# Reading a minibinder's interface, one side chain at a time

The target is a TF-B3 domain-containing protein from cotton (Gossypium), and the sequence used here may be just one domain of it. The starting design is a 74-residue minibinder with four helices.

Target sequence: MEMGLEPPPDMPQVFQDCIRDLGGSEIKLVIQKFLQVSDLKSQQNRLSMSLKQIRNPFLNEDEDRMLNAKRQMAVTLVEPCLSVSTVNLAKWSIGSSMSYIINGDYSKVLKNNRDRLKPNAVVQIWSFRIQPNSQLGFALIKVIDGEDGHIIN

Starting design: SGERARRLVRVVAKLARLYGVRLSPEEQALIERLMAEHPEEAKEFLRALKYVGSPEEFMEAVREFVERAERLSQ

Folding the sequences together gives this model.
Amino acid sequence: MEMGLEPPPDMPQVFQDCIRDLGGSEIKLVIQKFLQVSDLKSQQNRLSMSLKQIRNPFLNEDEDRMLNAKRQMAVTLVEPCLSVSTVNLAKWSIGSSMSYIINGDYSKVLKNNRDRLKPNAVVQIWSFRIQPNSQLGFALIKVIDGEDGHIIN
Amino acid sequence: SGERARRLVRVVAKLARLYGVRLSPEEQALIERLMAEHPEEAKEFLRALKYVGSPEEFMEAVREFVERAERLSQ
């Protein structure tokens, strides 16, 4: 069985346009994951990004130190519906592993995007930098519908 | 059923593209056939795909499934 490598698809154009309108650049795919039930419970108010699943590093040195010191940082978020909001980014120990966590107003993001953010949907998180201060931004994109992802399960 | 396996391989192929892995039409047809013939192994394969974090891990999951399923078809 011969499987090749090829560049994965770019994010959808509408997200690229939204990021450019924000003054964003340096777009990188951070993670692709199936949404877990715990990512969708508003009481837990967090989306986890296991370090094992991170595709590209996305933090500068100061931000890395901040998160390693258990501080949180504000991040601009382009939501699946293309609304723009602010969430928090943290780094947590979970058992013997580490994860980046999106929290803050994440439960509001879930409420705004119930039609897209469902169990077994596959999402991507892309990072970008907003000038002039190089502020970290994320885009959260559904790439496989929960109905299609459910068939896999 | 064959219809379920066809739907599953379409999702697997979409995941492959998203990871930057190229599956040829022949490879997709093989995976589809093996998934239809070996539903329990297909379930294990699909579970493994939920936790892959790289193109290399995706390809390894596919190879493990194909090797295991082909042995069972002997």
């Amino acid at each position: 069985m011969e499987m090749g490598l090829e560049p994965p698809p770019d994010m959808p154009q509408v997200f690229q346009d939204c990021i450019r309108d924000l003054g964003g650049s340096e777009i990188k795919l951070v993670i692709q994951k199936f949404l877990q039930v715990s990512d969708l419970k508003s009481q837990q108010n967090r989306l986890s990004m296991s370090l094992k699943q991170i595709r590209n590093p996305f933090l500068n040195e100061d931000e890395d130190r901040m998160l390693n010191a258990k501080r949180q940082m504000a991040v601009t978020l382009v939501e699946p519906c293309l609304s723009v909001s602010t969430v928090n980014l943290a780094k947590w120990s979970i058992g013997s592993s580490m994860s980046y966590i999106i929290n803050g107003d994440y439960s509001k993001v879930l409420k705004n995007n119930r039609d897209r953010l469902k169990p077994n949907a596959v999402v991507q998180i892309w990072s970008f930098r907003i000038q002039p201060n190089s502020q970290l931004g994320f885009a959260l994109i559904k790439v496989i519908d929960g109905e299609d992802g459910h068939i896999i399960n | 059923s064959g219809e379920r396996a066809r739907r599953l391989v379409r999702v697997v192929a979409k995941l492959a593209r998203l990871y930057g892995v190229r599956l040829s039409p022949e490879e997709q047809a093989l995976i589809e056939r093996l998934m239809a013939e070996h539903p329990e192994e297909a379930k294990e394969f699909l579970r493994a795909l939920k936790y892959v974090g790289s193109p290399e891990e995706f390809m390894e999951a596919v190879r493990e499934f194909v090797e295991r399923a082909e042995r069972l078809s002997q």

The binder meets the target in two main areas. Its first and third helices rest against the target's strand residues Gln32, Phe34, Val143 and Ile144 and its C-terminal tail, around Ile152. The loop after the binder's first helix, helped by the second and fourth helices, holds the target's N-terminal stretch, Met1 to Glu6.

Every structure here, and every gain, loss or tie in binding, is computed rather than measured. Each variant makes one change to the working design, the best so far, and is compared with it.

## 1. Y19W

The Y19W variant is predicted to bind much less strongly than the starting design. Tyr19, at the end of the binder's first helix, rests against target Arg55. With tryptophan, no reliable bound arrangement emerges. Both rings can lie against arginine, so the larger one may simply not fit.

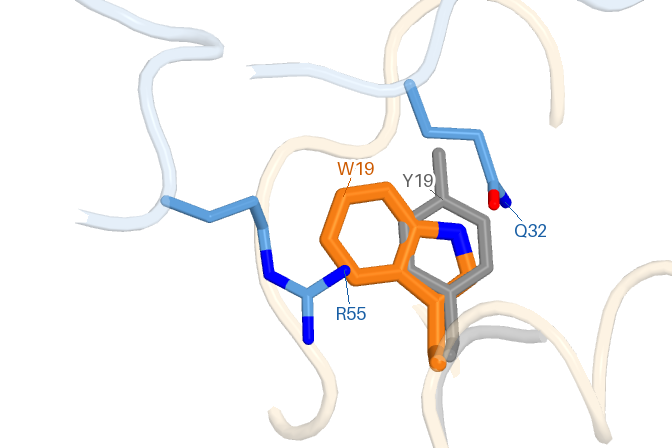
Y19W laid onto the earlier design's pose, with the old side chain in gray, the new one in orange, and target Gln32 and Arg55 in blue. Here and below, any dashes link polar atoms that lie close in one sampled model; some don't hold up in repeat predictions, and the text doesn't count them.

## 2. K14E

If we introduce K14E, we see tighter predicted binding. This first-helix position touches target Ile144 as either lysine or glutamate, so the contacts don't explain the gain. One possibility is that a negative charge eases repulsion along a helix rich in arginine. Glu14 joins the working design.

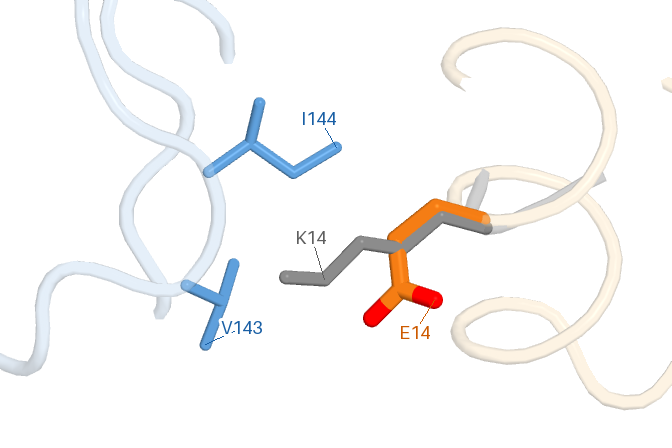
K14E beside target Val143 and Ile144.

## 3. K50E

Per the model, K50E probably lowers affinity sharply. In the working design, Lys50 on the third helix lies against target Phe34 and Ile152 and hydrogen-bonds to target Asn120 and Asn153. With glutamate, the binder's placement becomes uncertain. The side chain is shorter, oppositely charged and unable to donate hydrogen bonds, and any of these could matter.

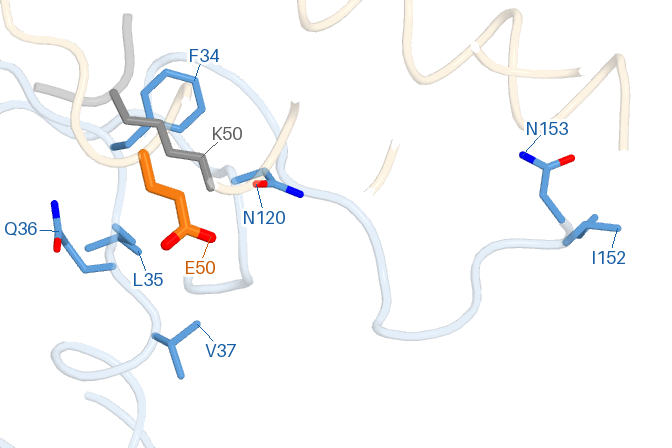
K50E among target residues including Phe34, Asn120, Ile152 and Asn153.

## 4. K50S

The K50S variant seems, in the prediction, to bind less strongly than the working design. Serine still touches target Phe34 but loses the contact with Ile152 and the hydrogen bonds to Asn120 and Asn153. It is probably too short to reach them, and the binder keeps Lys50.

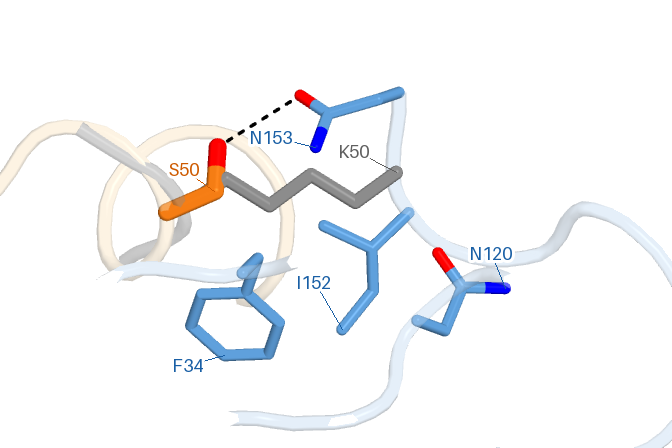
K50S with target Phe34, Asn120, Ile152 and Asn153.

## 5. I31L

With I31L, we can expect binding to hold steady. Isoleucine and leucine both meet target Met1 from the binder's second helix. They are equally large and similarly greasy, and the flexible methionine apparently accepts either shape. The working design stays as it is.

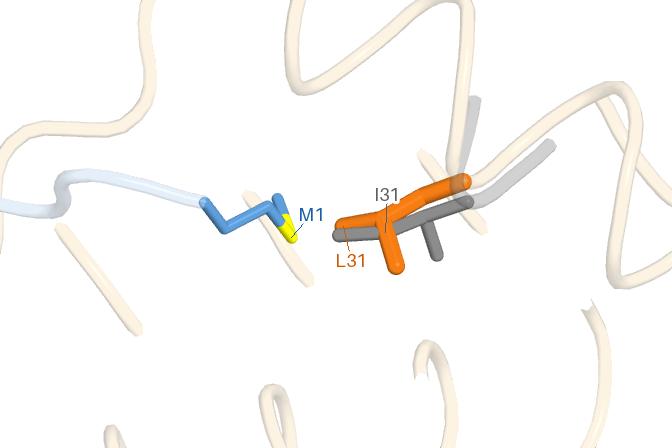
I31L next to target Met1.

## 6. E27M

According to the model, E27M greatly reduces affinity. Glu27, on the binder's second helix, touches target Met1 and hydrogen-bonds to the backbone of target Glu2. The methionine variant gives no dependable complex. Methionine cannot replace a carboxylate's hold on a backbone amide, which suggests that this bond helps pin down the target's N-terminus.

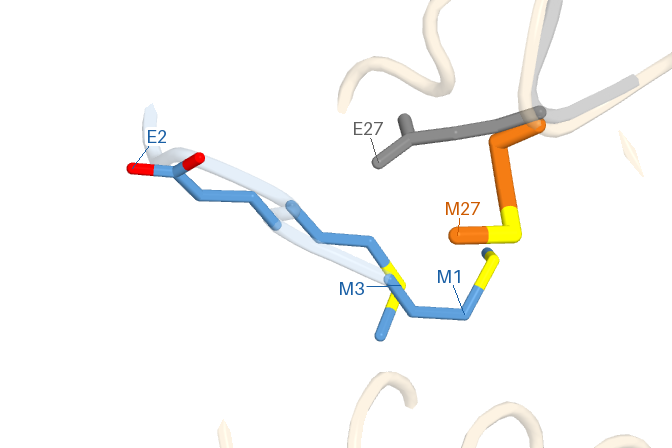
E27M laid onto the earlier design's pose, with target Met1, Glu2 and Met3.

## 7. P55D

The P55D variant is computed to bind far less strongly than the working design. Pro55, at the start of the binder's fourth helix, only grazes target Leu5 and Arg55, yet with aspartate the model cannot place the binder reliably. Such light contacts don't explain the loss. Proline's rigidity may shape this corner, or a charge may be unwelcome here.

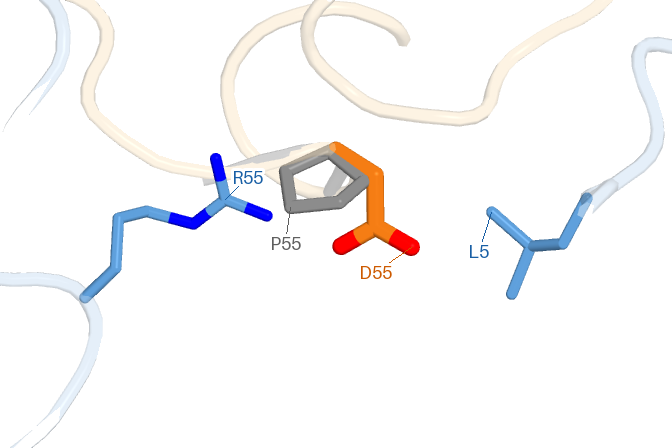
P55D overlaid on the earlier design's pose, near target Leu5 and Arg55.

## 8. R22N

If we introduce R22N, predicted binding loosens. In the binder's loop, both residues form a backbone-to-backbone hydrogen bond with target Gly4 and touch Gly4 and Glu6. Elsewhere, binder Arg17 loses contact with target Pro9. That may contribute, as may removing a positive charge beside the target's acidic Glu6.

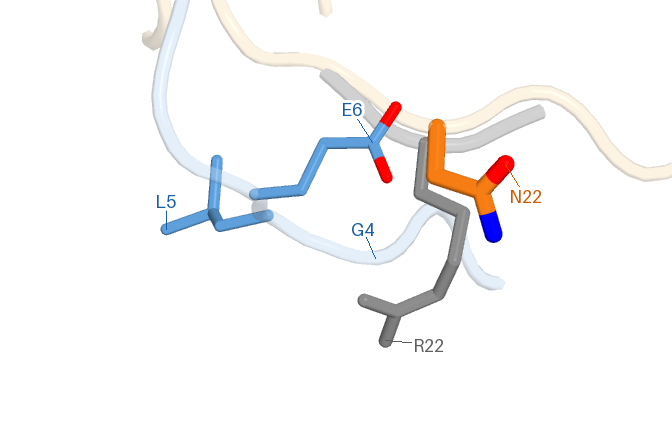
R22N alongside target Gly4, Leu5 and Glu6.

## 9. L15A

Per the model, L15A probably costs a great deal of affinity. Leu15 extends from the binder's first helix to target Phe34 and Ile144, and trimming it leaves no convincing bound structure. Alanine's methyl group is likely too small to cover this hydrophobic patch.

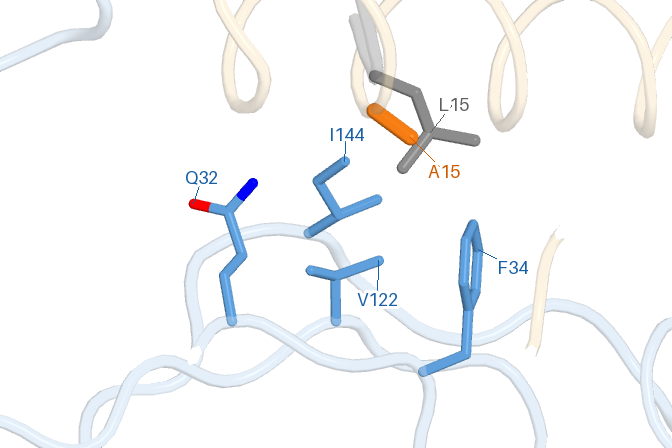
L15A facing target Gln32, Phe34, Val122 and Ile144.

## 10. R63A

The R63A variant is predicted to bind much more weakly than the working design. Arg63, on the binder's fourth helix, lies against target Met3, while the alanine variant has no well-defined placement. Arginine's long hydrocarbon stem may form a wall beside the methionine that alanine cannot supply.

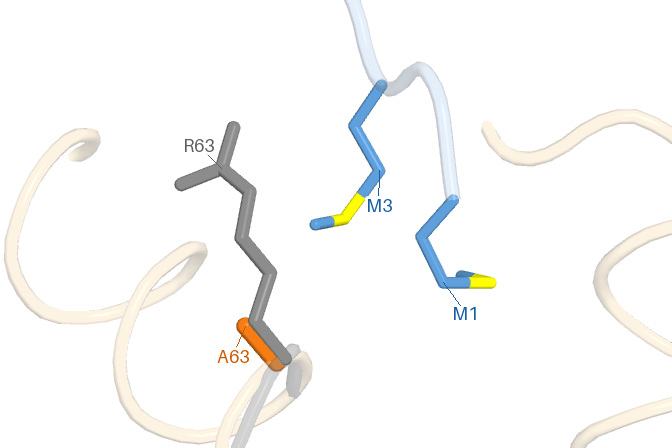
R63A laid onto the earlier design's pose, with target Met1 and Met3.

## 11. R63E

With R63E, we can expect far looser binding. Glutamate is longer than alanine, but the complex is again too uncertain to show anything replacing arginine's contact with target Met3. Together, the two variants suggest that this position needs arginine's reach, its positive charge or both.

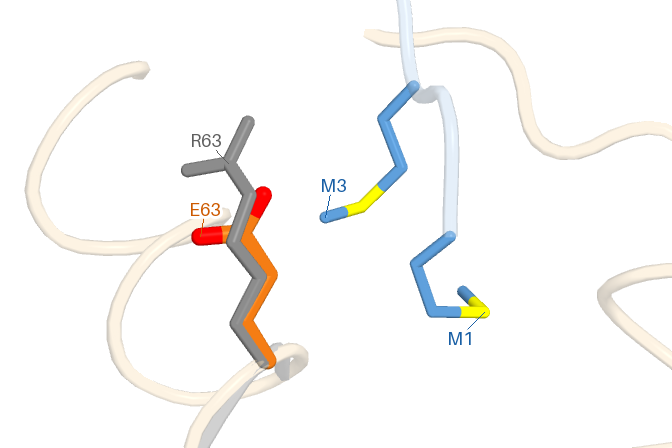
R63E overlaid on the earlier design's pose, with target Met1 and Met3.

## 12. L46M

According to the model, L46M probably boosts affinity. Both side chains touch target Ile152 from the binder's third helix, and binder Arg17 loses its contact with target Pro9. The contacts offer no clear reason for the gain, though flexible methionine may fit the target's tail better. Since R22N loses the same contact, that loss alone is a poor guide to the outcome. Met46 is carried forward with Glu14.

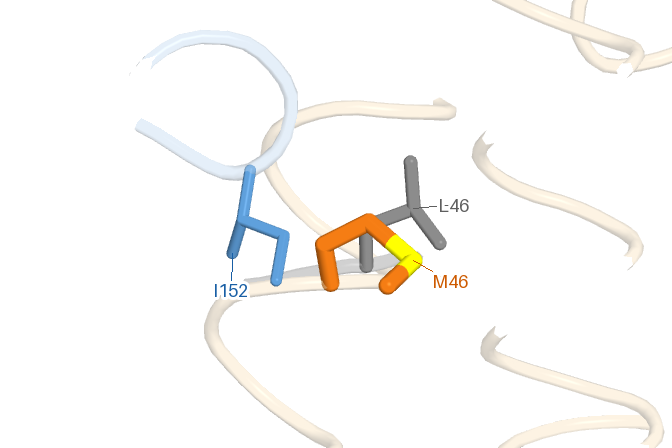
L46M beside target Ile152.

## 13. Y19Q

The Y19Q variant seems, in the prediction, to bind far less strongly than the working design. Glutamine removes the binder's ring that lies against target Arg55, and no trustworthy complex results. With tryptophan also faring badly, the site appears to prefer an aromatic ring of tyrosine's size.

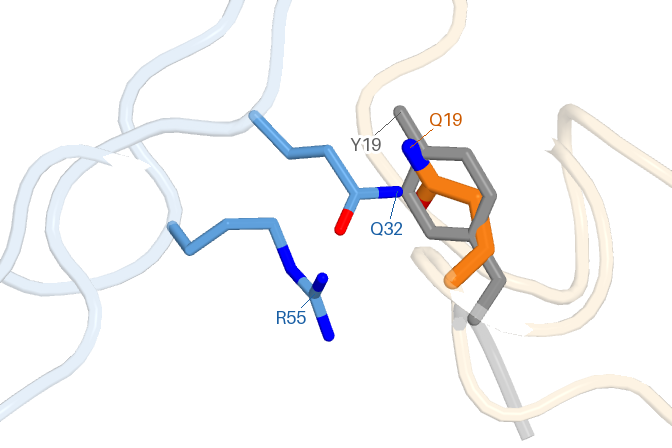
Y19Q laid onto the earlier design's pose, with target Gln32 and Arg55.

## 14. V21G

If we introduce V21G, computed binding becomes much looser. Val21, in the binder's loop, touches target Met3, and without its side chain the model finds no clear way to seat the binder. Glycine removes hydrophobic surface and may also slacken a loop that pairs with the target's backbone.

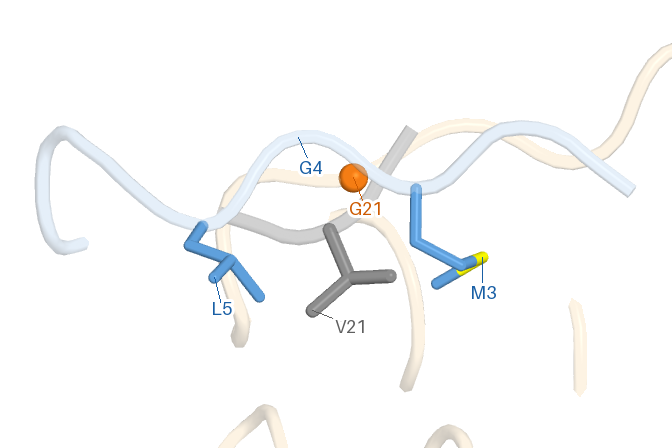
V21G near target Met3, Gly4 and Leu5.

## 15. Y51E

Per the model, Y51E probably raises affinity. Tyr51, on the binder's third helix, only brushes target Gln36 and Gln53, and glutamate just brushes Gln53. These faint contacts don't account for the gain. A charged side chain may suit this edge of the interface, perhaps helped by the target's nearby Lys52. Glu51 joins the working design.

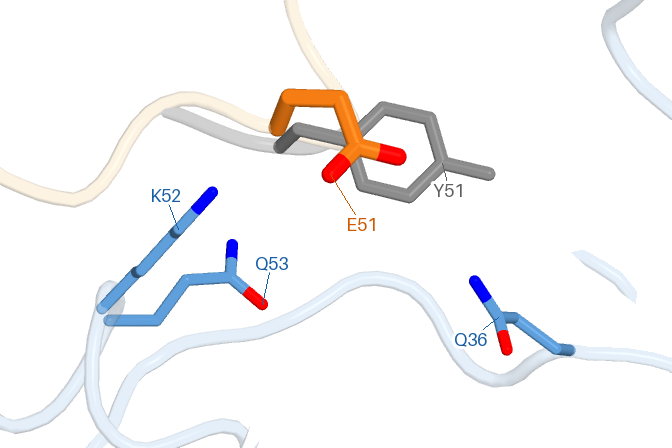
Y51E with target Gln36, Lys52 and Gln53.

## 16. V21Y

The V21Y variant is predicted to bind about as strongly as the working design. Tyrosine keeps the loop's contact with target Met3 and adds Leu5, while binder Leu18 gains target Pro9. In exchange, binder Arg22, Met59 and Arg63 stop packing against target Gly4, Leu5 and Met3, respectively. The gains and losses may cancel, and Val21 stays.

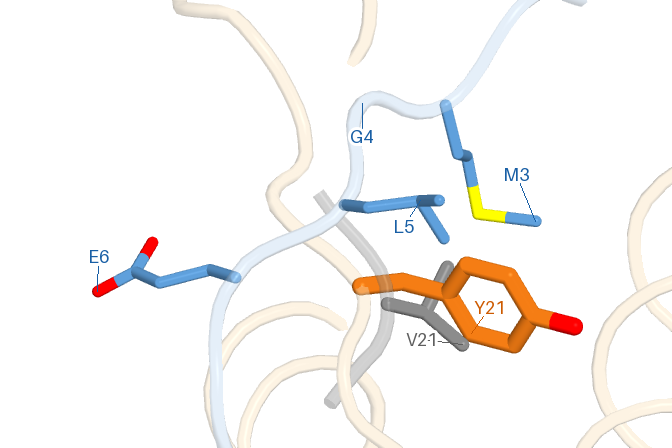
V21Y alongside target Met3, Gly4, Leu5 and Glu6.

## 17. L8F

With L8F, modelled binding holds steady. Leu8, on the binder's first helix, touches target Ile152, whereas phenylalanine finds no lasting partner on the target. Meanwhile, binder Leu15 picks up target Val122. Either this compensates or the original contact matters little. Leu8 stays.

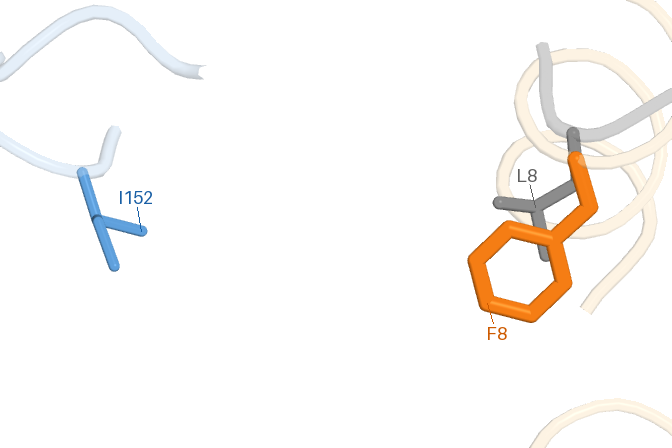
L8F near target Ile152.

## 18. K50R

According to the model, K50R probably leaves affinity about the same. Binder Lys50 now touches target Phe34, hydrogen-bonds to target Asn120, and bonds through its own backbone to target Gln53. Arginine trades the Asn120 bond for one to the backbone of target Leu35 and keeps the rest. Either long, positive side chain seems to serve, and the working design keeps lysine.

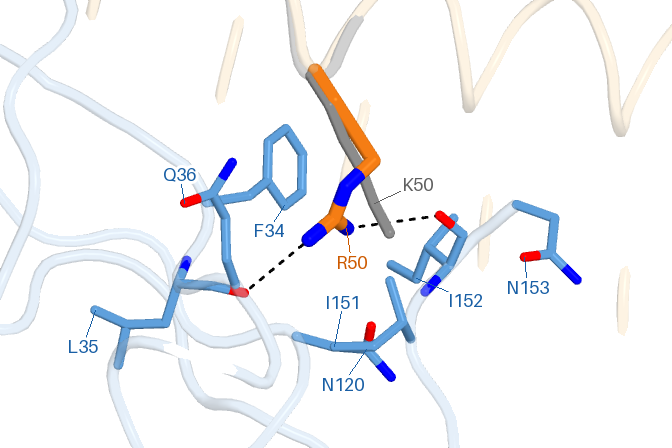
K50R among target residues including Phe34, Leu35 and Asn120.

## The final design and what the target wants

The best design of the series carries K14E, L46M and Y51E, and its predicted binding is far better than that of the start.

Final design: SGERARRLVRVVAELARLYGVRLSPEEQALIERLMAEHPEEAKEFMRALKEVGSPEEFMEAVREFVERAERLSQ

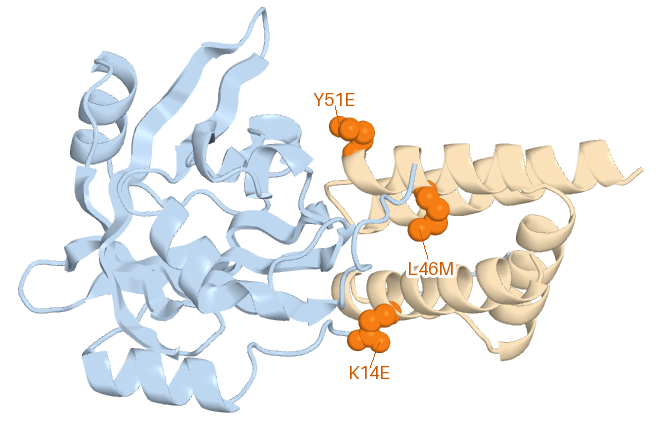
The whole final complex, with the target in pale blue, the binder in pale orange and the side chains that differ from the start as orange spheres.

On the target's folded body, the predictions favor a sizeable hydrophobic residue, binder Leu15, over target Phe34 and Ile144, and binder Tyr19 against target Arg55. They also favor a long, positive hydrogen-bond donor, lysine or arginine, at binder position 50.

Along the target's N-terminal stretch, they favor a binder loop that pairs backbone to backbone, with valine or tyrosine at 21 and arginine at 22. The binder's Glu27 supplies a hydrogen-bond acceptor for the target's backbone, its Arg63 flanks target Met3, and its Pro55 is preferred over aspartate despite making little contact.

The predicted gains come from glutamate at binder positions 14 and 51 and methionine at 46, while positions 8 and 31 tolerate the hydrophobic swaps tried. The predictions argue against shrinking the binder's side chains at 15, 21, 50 or 63, placing acids at 50, 55 or 63, removing the carboxylate at 27, or exchanging Tyr19 for tryptophan or glutamine.